Good afternoon. Our target was the Mut7-C RNAse domain-containing protein from Pseudomonadota, and our binder was a nanobody. Here are the two sequences, each numbered straight through from its first residue.

Target sequence: METKFLCDAMLARLARYLRAGGYDTALADSASADREVLRQAAVEGRWLITADRKIIEHKAARGRVVMLPHGSLDAQAEVLGKHFAMDWTGRAFSRCLLDNAPLSPVSEQAMDRVPLDVRQSGEAVMQCPSCQRIYWQGSHYRRMMGRLRRWQGAEK

Starting nanobody: QVQLVESGGGLVQAGGSLRLSCAASGFDISVWRMEWYRQAPGKEREGVAVISKSGHGTRYADSVKGRFTISRDNAKNTVYLQMNSLKPEDTAVYYCNVPDIKINGDEFDYWGQGTQVTVSA

Backbone model:
């Protein structure tokens, strides 16, 4: 059973790391009221992840809500590891960081946008079918993977 | 080329106010959500405020709620952070941020250079 998340609007950076780890993770619209965010989580079958004490005090927040500490991504990941059996690396970079869509192998038409050295390396290049973003193992990838690996090492 | 330039920081006494600006160039902010973050010495960056592309959806960190107001002026391609009732714990470098507007794999977020806010007791 794959756990799905809804991050409150202030947790966009965590949502991107959850997506980088391959988790289906929605980000709440900053225009949505707390009640609507709670309804979205319930309807979509998602755990609501929030650092907002006000939303956790809502009667509709009973059940599938996890309260996170403020600030530190590492502390937030630690709390998630206590609540869930997280696999931070096994499906890493299988989802678009911006729109949560599952990634596909880059199309032949899009290969021209891939730097020549990356094309020649033979490494897998992925593409978001929704926003057309291309992903490969560059510096951004390596920075995020380093953090995901540290989190994975702490999952004991 | 995409640039974000923060300004308006400075030294202020506790209880005072500052207004930060983030001037964007190289892209049109009107179609993007915009965010403010801050980083105190020795700490990770933390989210402070977010504003939807329409300007009507705003959210704040609990520590600043009621004291800070994020706003945007799309005609000036600029985002603001009005900071009132400042406390010493608000001391940090403040950054504006936009999600990656367009990448080919290696750039994810655009950040400004930051502006220092120092709140004395």
């Amino acid at each position: 059973m794959e756990t799905k998340f809804l991050c409150d609007a202030m947790l966009a950076r965590l949502a991107r790391y959850l997506r980088a780890g391959g988790y289906d993770t929605a980000l709440a619209d900053s225009a949505s009221a707390d009640r609507e965010v709670l309804r979205q989580a319930a309807v979509e079958g998602r755990w609501l992840i929030t650092a907002d004490r006000k939303i956790i005090e809502h009667k509709a927040a009973r059940g599938r809500v996890v309260m996170l500490p403020h600030g530190s991504l590492d502390a937030q990941a630690e709390v998630l590891g206590k609540h869930f059996a997280m696999d931070w690396t096994g499906r890493a970079f299988s989802r678009c960081l911006l729109d949560n869509a599952p990634l596909s192998p880059v199309s032949e038409q899009a290969m021209d946008r891939v730097p020549l050295d990356v094309r020649q390396s033979g490494e897998a290049v992925m593409q978001c079918p929704s926003c057309q973003r291309i992903y490969w193992q560059g510096s951004h990838y390596r920075r995020m993977m380093g953090r995901l690996r540290r989190w994975q090492g702490a999952e004991k | 080329q995409v640039q974000l330039v923060e300004s308006g920081g400075g030294l202020v006494q506790a209880g005072g106010s500052l207004r930060l600006s983030c001037a964007a160039s190289g892209f049109d902010i009107s179609v993007w959500r915009m965010e403010w973050y801050r980083q105190a010495p020795g700490k990770e960056r933390e989210g402070v405020a977010v504003i939807s592309k329409s300007g009507h959806g705003t959210r704040y960190a609990d520590s600043v709620k009621g004291r800070f107001t994020i706003s945007r002026d799309n005609a000036k391609n600029t985002v603001y952070l009005q900071m009132n009732s400042l406390k010493p714990e608000d001391t940090a470098v403040y950054y504006c941020n936009v999600p990656d507007i367009k990448i080919n794999g290696d750039e994810f977020d655009y950040w400004g250079q930051g502006t220092q806010v120092t709140v004395s007791a």

The site combined helices, strands and loops. On the target, Ala9, Met10 and Ser30 faced the binder's second CDR loop, and Arg16, Leu97, Arg133, Ile134, Trp136 and His140 lay around the long third one. Charge mattered on both sides: the binder's Glu44 paired with the target's Arg147, Lys65 with Asp52, and Asp109 with Arg16. Near the middle, the binder's Phe108 packed on Leu97, Arg133 and His140.

All structures and binding outcomes here were computed by a model; none was measured. Each trial was compared with the current lead, which changed only when a variant was predicted to be better. You may like to guess each result before I give it.

## Trial 1: positions 99 and 108

The first trial put alanine in place of Pro99 and arginine in place of Phe108, both in the third CDR loop. Pro99 only grazed the target's Leu98, while Phe108 packed on Leu97, Arg133 and His140. Together, the substitutions were predicted to be highly deleterious, so the current lead stayed as it was. The model could no longer place either residue with confidence. Arginine probably suited the spot poorly, since it brought positive charge towards the target's Arg133, but the pair cannot be separated.

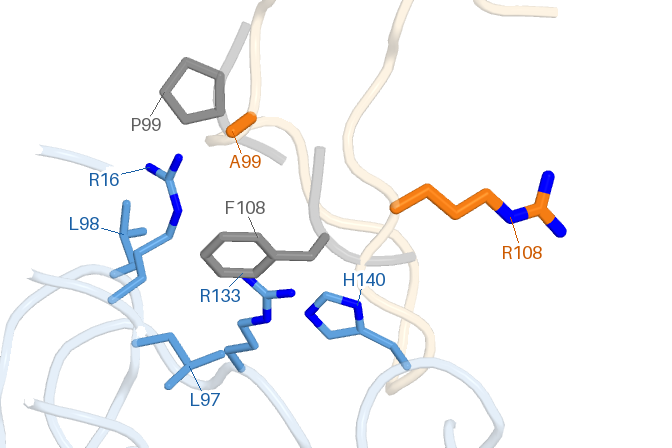
Arginine in place of Phe108 and alanine in place of Pro99, near the target's Leu97, Leu98, Arg133 and His140; old side chains are gray, new ones orange and target residues blue. Throughout, dashed lines are the polar contacts of just the one model drawn; the text counts only contacts that most of the models share.

## Trial 2: positions 47 and 52

Next came lysine in place of Gly47, in the framework, and glycine in place of Ser52, in the second CDR loop. Gly47 sat lightly against the target's Met10, and Ser52 against Ser30. This pair was expected to hurt binding badly, and it was dropped. Neither new residue had a reliable position. A charged lysine beside nonpolar Met10 is one plausible problem, though the trial could not say which substitution did the damage.

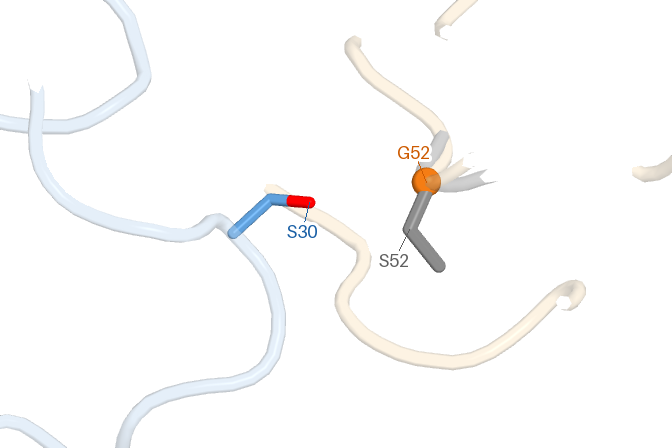
Glycine in place of Ser52, laid onto the earlier design's pose, near the target's Ser30.

## Trial 3: position 97

Here glutamine took the place of Asn97, in the third CDR loop, where asparagine made only slight contact with the target's Arg16. Predicted binding was improved, and Gln97 was carried into the current lead. Yet the new side chain touched Arg16 just as lightly. Elsewhere, the binder's Arg59 gained a salt bridge with the target's Asp52 and lost a hydrogen bond to the backbone of Ser30. The contacts at position 97 itself do not explain the gain.

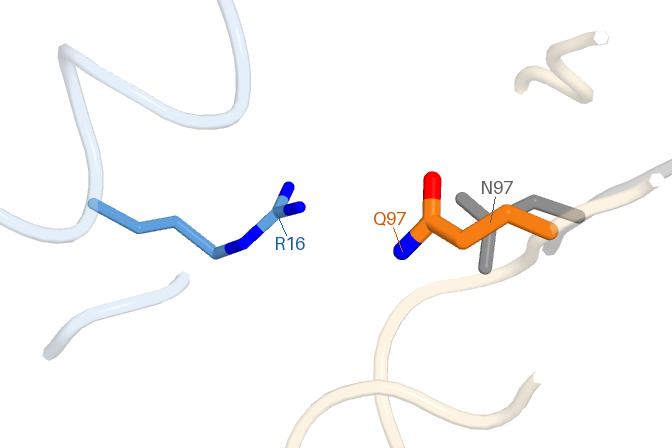
Glutamine in place of Asn97, beside the target's Arg16.

## Trial 4: position 104

This trial placed serine in place of Asn104, also in the third CDR loop. Asparagine had brushed the target's Ile134 and Trp136. Predicted binding was essentially unchanged, and the current lead was kept. The serine side chain formed a hydrogen bond to the backbone of Arg113, while the binder's Glu46 lost its packing on Gly71. Perhaps the two roughly cancelled; at the least, a small polar residue seemed to be tolerated here.

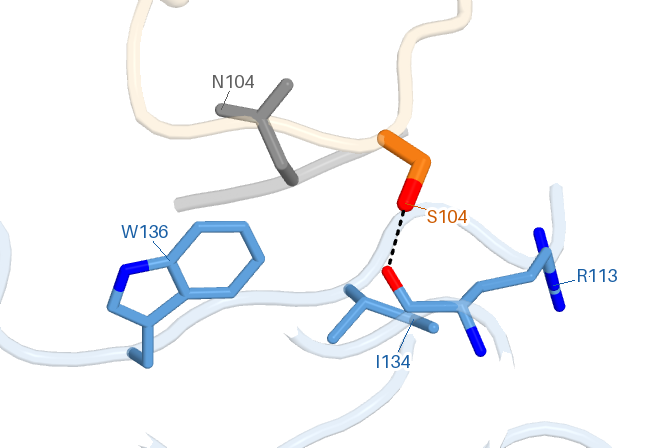
Serine in place of Asn104, near the target's Arg113, Ile134 and Trp136.

## Trial 5: position 104

The same Asn104, with its light touch on Ile134 and Trp136, was now replaced by isoleucine. This variant was expected to be a much weaker binder, and it was not carried forward. Isoleucine held no steady contact with the target. Ser52 did gain a backbone hydrogen bond to Ser30, but Glu46 again lost Gly71. A likely reason is that isoleucine's nonpolar side chain cannot form hydrogen bonds as asparagine or serine can.

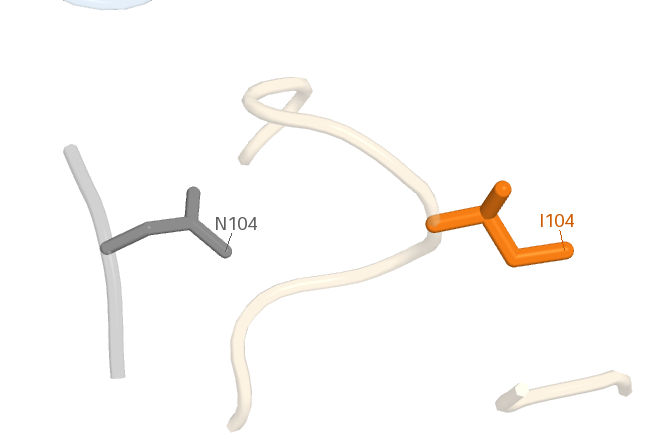
Isoleucine in place of Asn104, with the old binder laid onto the new pose and no target residue close enough to draw.

## Trial 6: position 104

Tyrosine in place of Asn104 offered both an aromatic ring and a hydroxyl group at a spot where asparagine made only slight contact. The substitution was predicted to be harmful, though less so than isoleucine, and the current lead stood. That may surprise you, because tyrosine packed on Arg113, Val114, Pro115 and Trp136, and its side chain bonded to the backbone of Arg113. Meanwhile, the salt bridge between the binder's Arg59 and the target's Asp52 disappeared. The larger side chain may have disturbed the fit elsewhere.

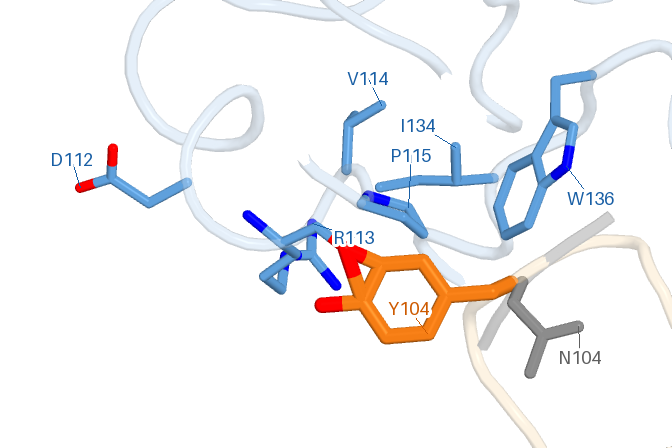
Tyrosine in place of Asn104, among the target's Arg113, Val114, Pro115, Ile134 and Trp136.

## Trial 7: position 51

We then moved to the second CDR loop, with tyrosine in place of Ile51. The isoleucine had just reached the target's Ser30. Predicted binding was reduced severely, and Ile51 was retained. The model gave no dependable placement for the tyrosine, so there were no new contacts to interpret. Its greater bulk and its polar hydroxyl are both possible reasons.

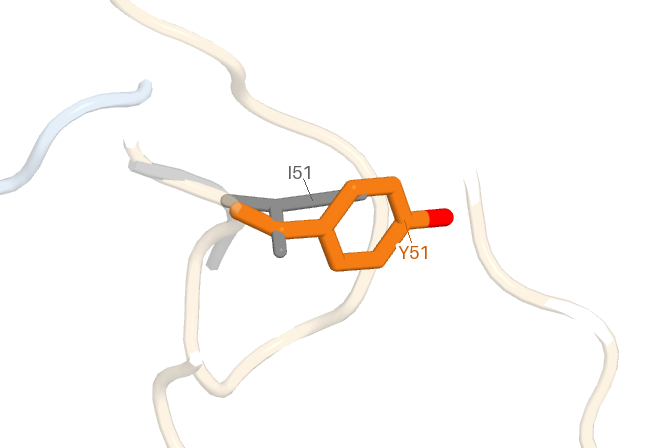
Tyrosine in place of Ile51, with no target residue close enough to draw.

## Trial 8: positions 103 and 106

Two substitutions in the third CDR loop came together: glycine in place of Ile103 and glutamate in place of Asp106. Ile103 packed on the target's Gln132 and Arg133, and the side chain of Asp106 bonded to the backbone of Ser139. The pair was predicted to be strongly beneficial, and both entered the current lead. Gly103 now made backbone hydrogen bonds to Arg113 and Ile134, and Glu106 packed on and bonded to Trp136. Glu46 lost its contact with Gly71. Glycine's lack of a side chain may have let the loop's backbone come closer, but credit belongs to the pair.

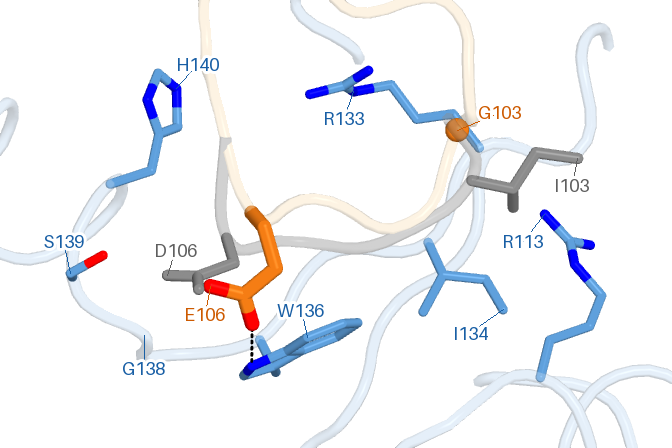
Glycine in place of Ile103 and glutamate in place of Asp106, near the target's Arg113, Ile134, Trp136 and Ser139.

## Trial 9: position 109

Serine was tried in place of Asp109, at the far end of the third CDR loop. The aspartate formed a salt bridge with the target's Arg16. This substitution was predicted to be very harmful, and Asp109 remained. Serine only skimmed Arg16. The simplest inference is charge: serine is polar but neutral, so it could not replace the salt bridge.

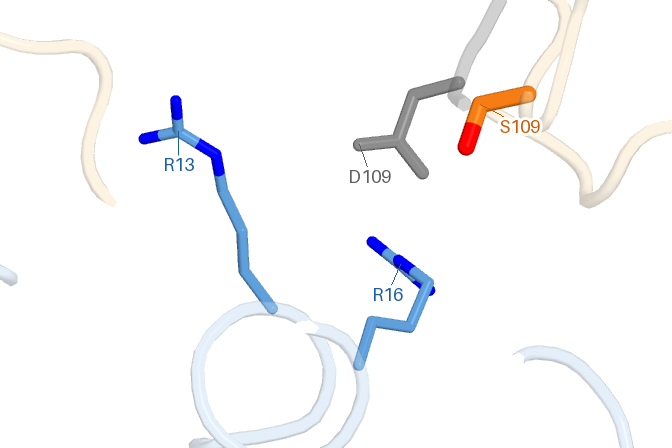
Serine in place of Asp109, near the target's Arg13 and Arg16.

## Trial 10: position 107

Glutamine in place of Glu107 also removed a negative charge. The glutamate had a salt bridge with the target's Arg143 and a backbone hydrogen bond to Arg133. The new variant was expected to be a stronger binder, and Gln107 joined the current lead. It packed on His140 instead. Glu46 regained Gly71, and the backbone of Asn104 bonded to Trp136. These changes may have outweighed the lost salt bridge, though the contacts alone do not prove it.

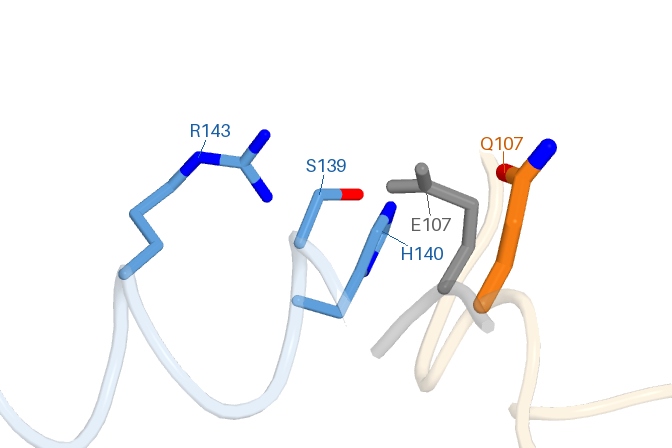
Glutamine in place of Glu107, near the target's Ser139, His140 and Arg143.

## Trial 11: positions 97 and 105

This trial returned asparagine to position 97, in place of Gln97, and put proline in place of Gly105. Gln97 lightly touched Arg16, while Gly105 shared a backbone hydrogen bond with Ile134. Together they were predicted to be highly deleterious, and neither was kept. Pro105 packed on Ile134, Tyr135 and Trp136, but its backbone bond was gone, as were those of Asp100 to Arg133 and Gly103 to Ile134. Proline lacks the backbone N–H that other residues have, which may have contributed; the trial does not isolate it.

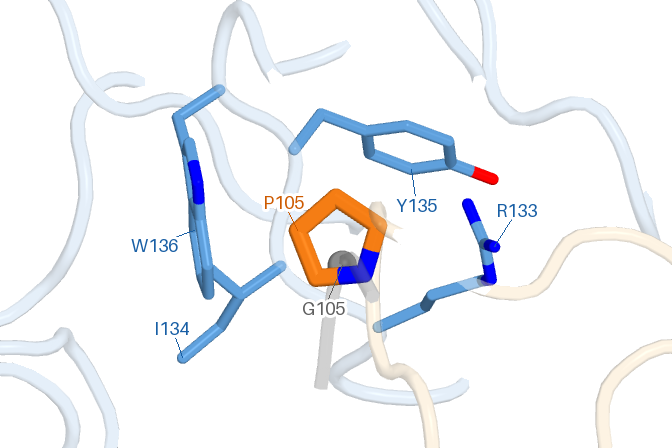
Proline in place of Gly105, near the target's Arg133, Ile134, Tyr135 and Trp136.

## Trial 12: position 104

Back at position 104, phenylalanine replaced Asn104, whose backbone now bonded to the target's Trp136. Predicted binding was greatly reduced, and asparagine stayed. Phenylalanine packed on Arg113, but the backbone bond vanished. Gln107 lost His140 and Phe108 lost Phe93, while Glu106 gained contacts with Gly138 and Ser139. Like isoleucine, phenylalanine is nonpolar, and like tyrosine it is large; either trait may have counted against it.

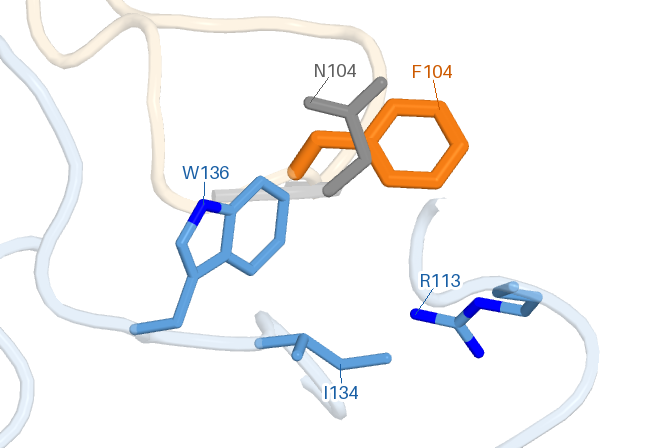
Phenylalanine in place of Asn104, near the target's Arg113, Ile134 and Trp136.

## Trial 13: positions 99 and 108

Alanine in place of Pro99 returned, this time with isoleucine in place of Phe108. Pro99 now packed on Leu98. Phe108 packed on Phe93, Leu97, Tyr135, His140, Tyr141 and Met144, with a backbone bond to His140. The pair was expected to hurt, and the current lead was unchanged. Ala99 barely met Leu98, and Ile108 kept only Leu97, His140 and Met144. Isoleucine is nonpolar but has no aromatic ring, which may explain part of the loss.

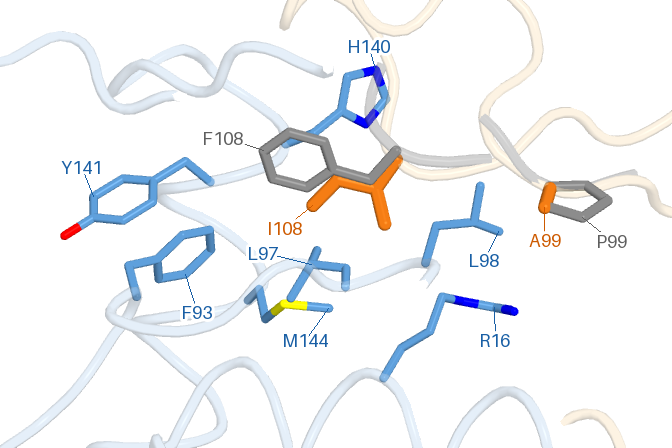
Isoleucine in place of Phe108 and alanine in place of Pro99, near the target's Phe93, Leu97, Leu98, His140 and Met144.

## Trial 14: position 50

Alanine in place of Val50 trimmed a side chain in the second CDR loop that packed on the target's Met10. The substitution was predicted to be strongly deleterious, so valine remained. Alanine hardly reached Met10, and backbone bonds from Gly57 to Ser30 and from Asn104 to Trp136 were lost. New packing by Arg59 on Ala9 and Asn104 on Trp136 did not make up for this. The smaller nonpolar surface is a likely cause.

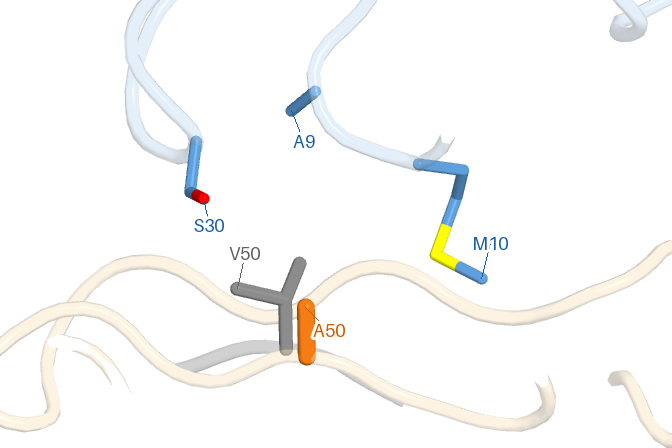
Alanine in place of Val50, near the target's Ala9, Met10 and Ser30.

## Trial 15: position 52

Tyrosine was placed in place of Ser52, which rested lightly on the target's Ser30. It was expected to be a far weaker binder, and serine was kept. The model found no trustworthy position for the tyrosine. Serine is much smaller, so crowding is a reasonable suspicion, but no more than that.

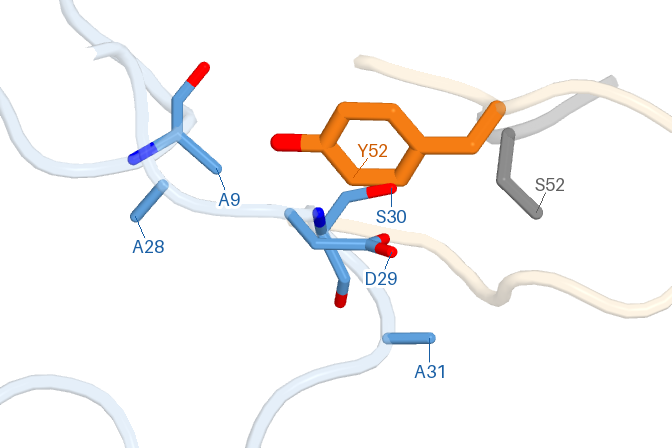
Tyrosine in place of Ser52, laid onto the earlier design's pose, near the target's Ala28, Ser30 and Ala31.

## Trial 16: position 108

Tryptophan in place of Phe108 exchanged one aromatic residue for a larger one, in the same cluster of Phe93, Leu97, Tyr135, His140, Tyr141 and Met144. Predicted binding was reduced, and phenylalanine held its place. Tryptophan packed on all six of those residues, yet the backbone bond to His140 was lost. The extra size may have shifted the loop slightly.

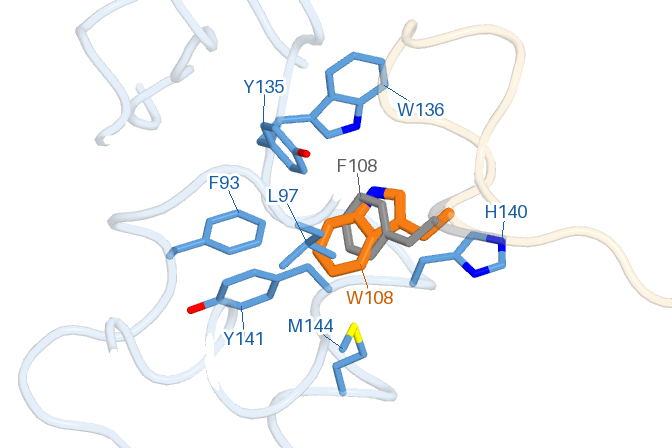
Tryptophan in place of Phe108, among the target's Phe93, Leu97, Tyr135, His140, Tyr141 and Met144.

## Trial 17: position 103

Finally, arginine was placed in place of Gly103, which shared a backbone hydrogen bond with Ile134. The substitution was predicted to be harmful, and glycine stayed. Arginine kept that bond and added contacts with Arg113, Cys131 and Arg133. However, backbone bonds from Asp100 to Arg133 and from Asn104 to Trp136 were lost. Placing positive charge against Arg133 may have been unfavorable.

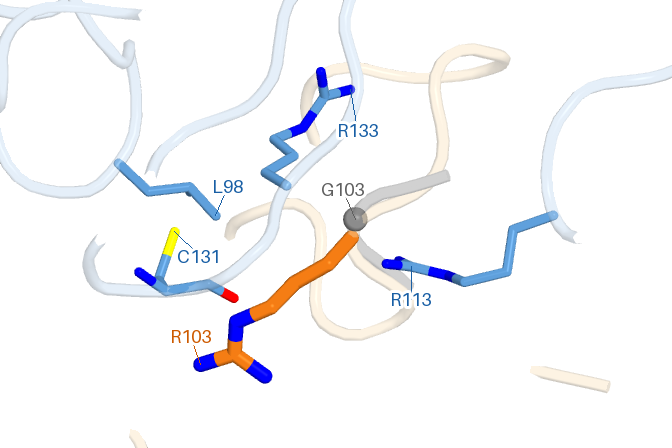
Arginine in place of Gly103, near the target's Arg113, Cys131 and Arg133.

## Where the series ended

The overall best was the lead left by trial 10, with Gln97, Gly103, Glu106 and Gln107. It was predicted to bind far better than the starting design.

Final nanobody: QVQLVESGGGLVQAGGSLRLSCAASGFDISVWRMEWYRQAPGKEREGVAVISKSGHGTRYADSVKGRFTISRDNAKNTVYLQMNSLKPEDTAVYYCQVPDIKGNGEQFDYWGQGTQVTVSA

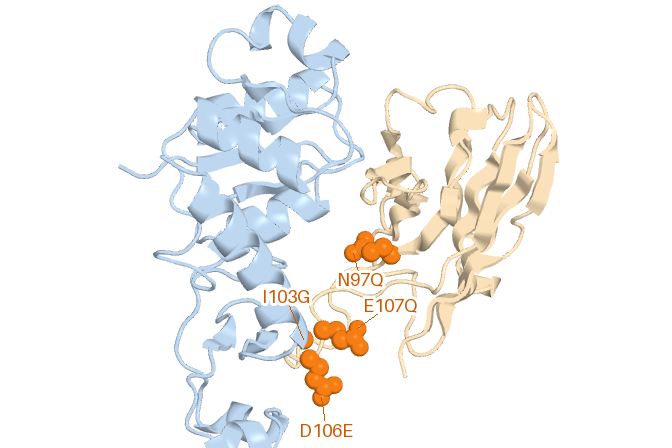
The whole final complex, with the target pale blue, the binder pale orange and the side chains that differ from the start as orange spheres.

## What this target wants from a binder

The predictions favored an aromatic residue of the right size at position 108, facing Phe93, Leu97, His140 and Met144. Phenylalanine did better than tryptophan; isoleucine and arginine also lost, though each came with a change at Pro99, whose own role remains open.

Position 109 wanted a negative charge for Arg16, and neutral serine was a poor substitute. That was no general rule for acids: at position 107, glutamine was preferred to glutamate, despite the nearby Arg143.

Position 104 favored something small and polar. Asparagine and serine were about equal, while isoleucine, tyrosine and phenylalanine all lost. At position 103, glycine beat arginine outright; its advantage over isoleucine came together with glutamate at position 106, so that credit is shared. Keeping Gly105 also looked prudent, although proline was tried only alongside a change at position 97, where glutamine had been favored over asparagine.

In the second CDR loop, valine at position 50 suited Met10 better than alanine did. Ile51 and Ser52 did not accept tyrosine, and glycine at position 52 was tested only in a losing pair.

The broader lesson is that more contact did not guarantee better predicted binding. Tyrosine at position 104 and arginine at position 103 both touched more of the target and still lost. For this site, the predictions favor matching charge at Arg16, filling the pocket around position 108 without overfilling it, and avoiding bulky side chains where the loops lie close to the target.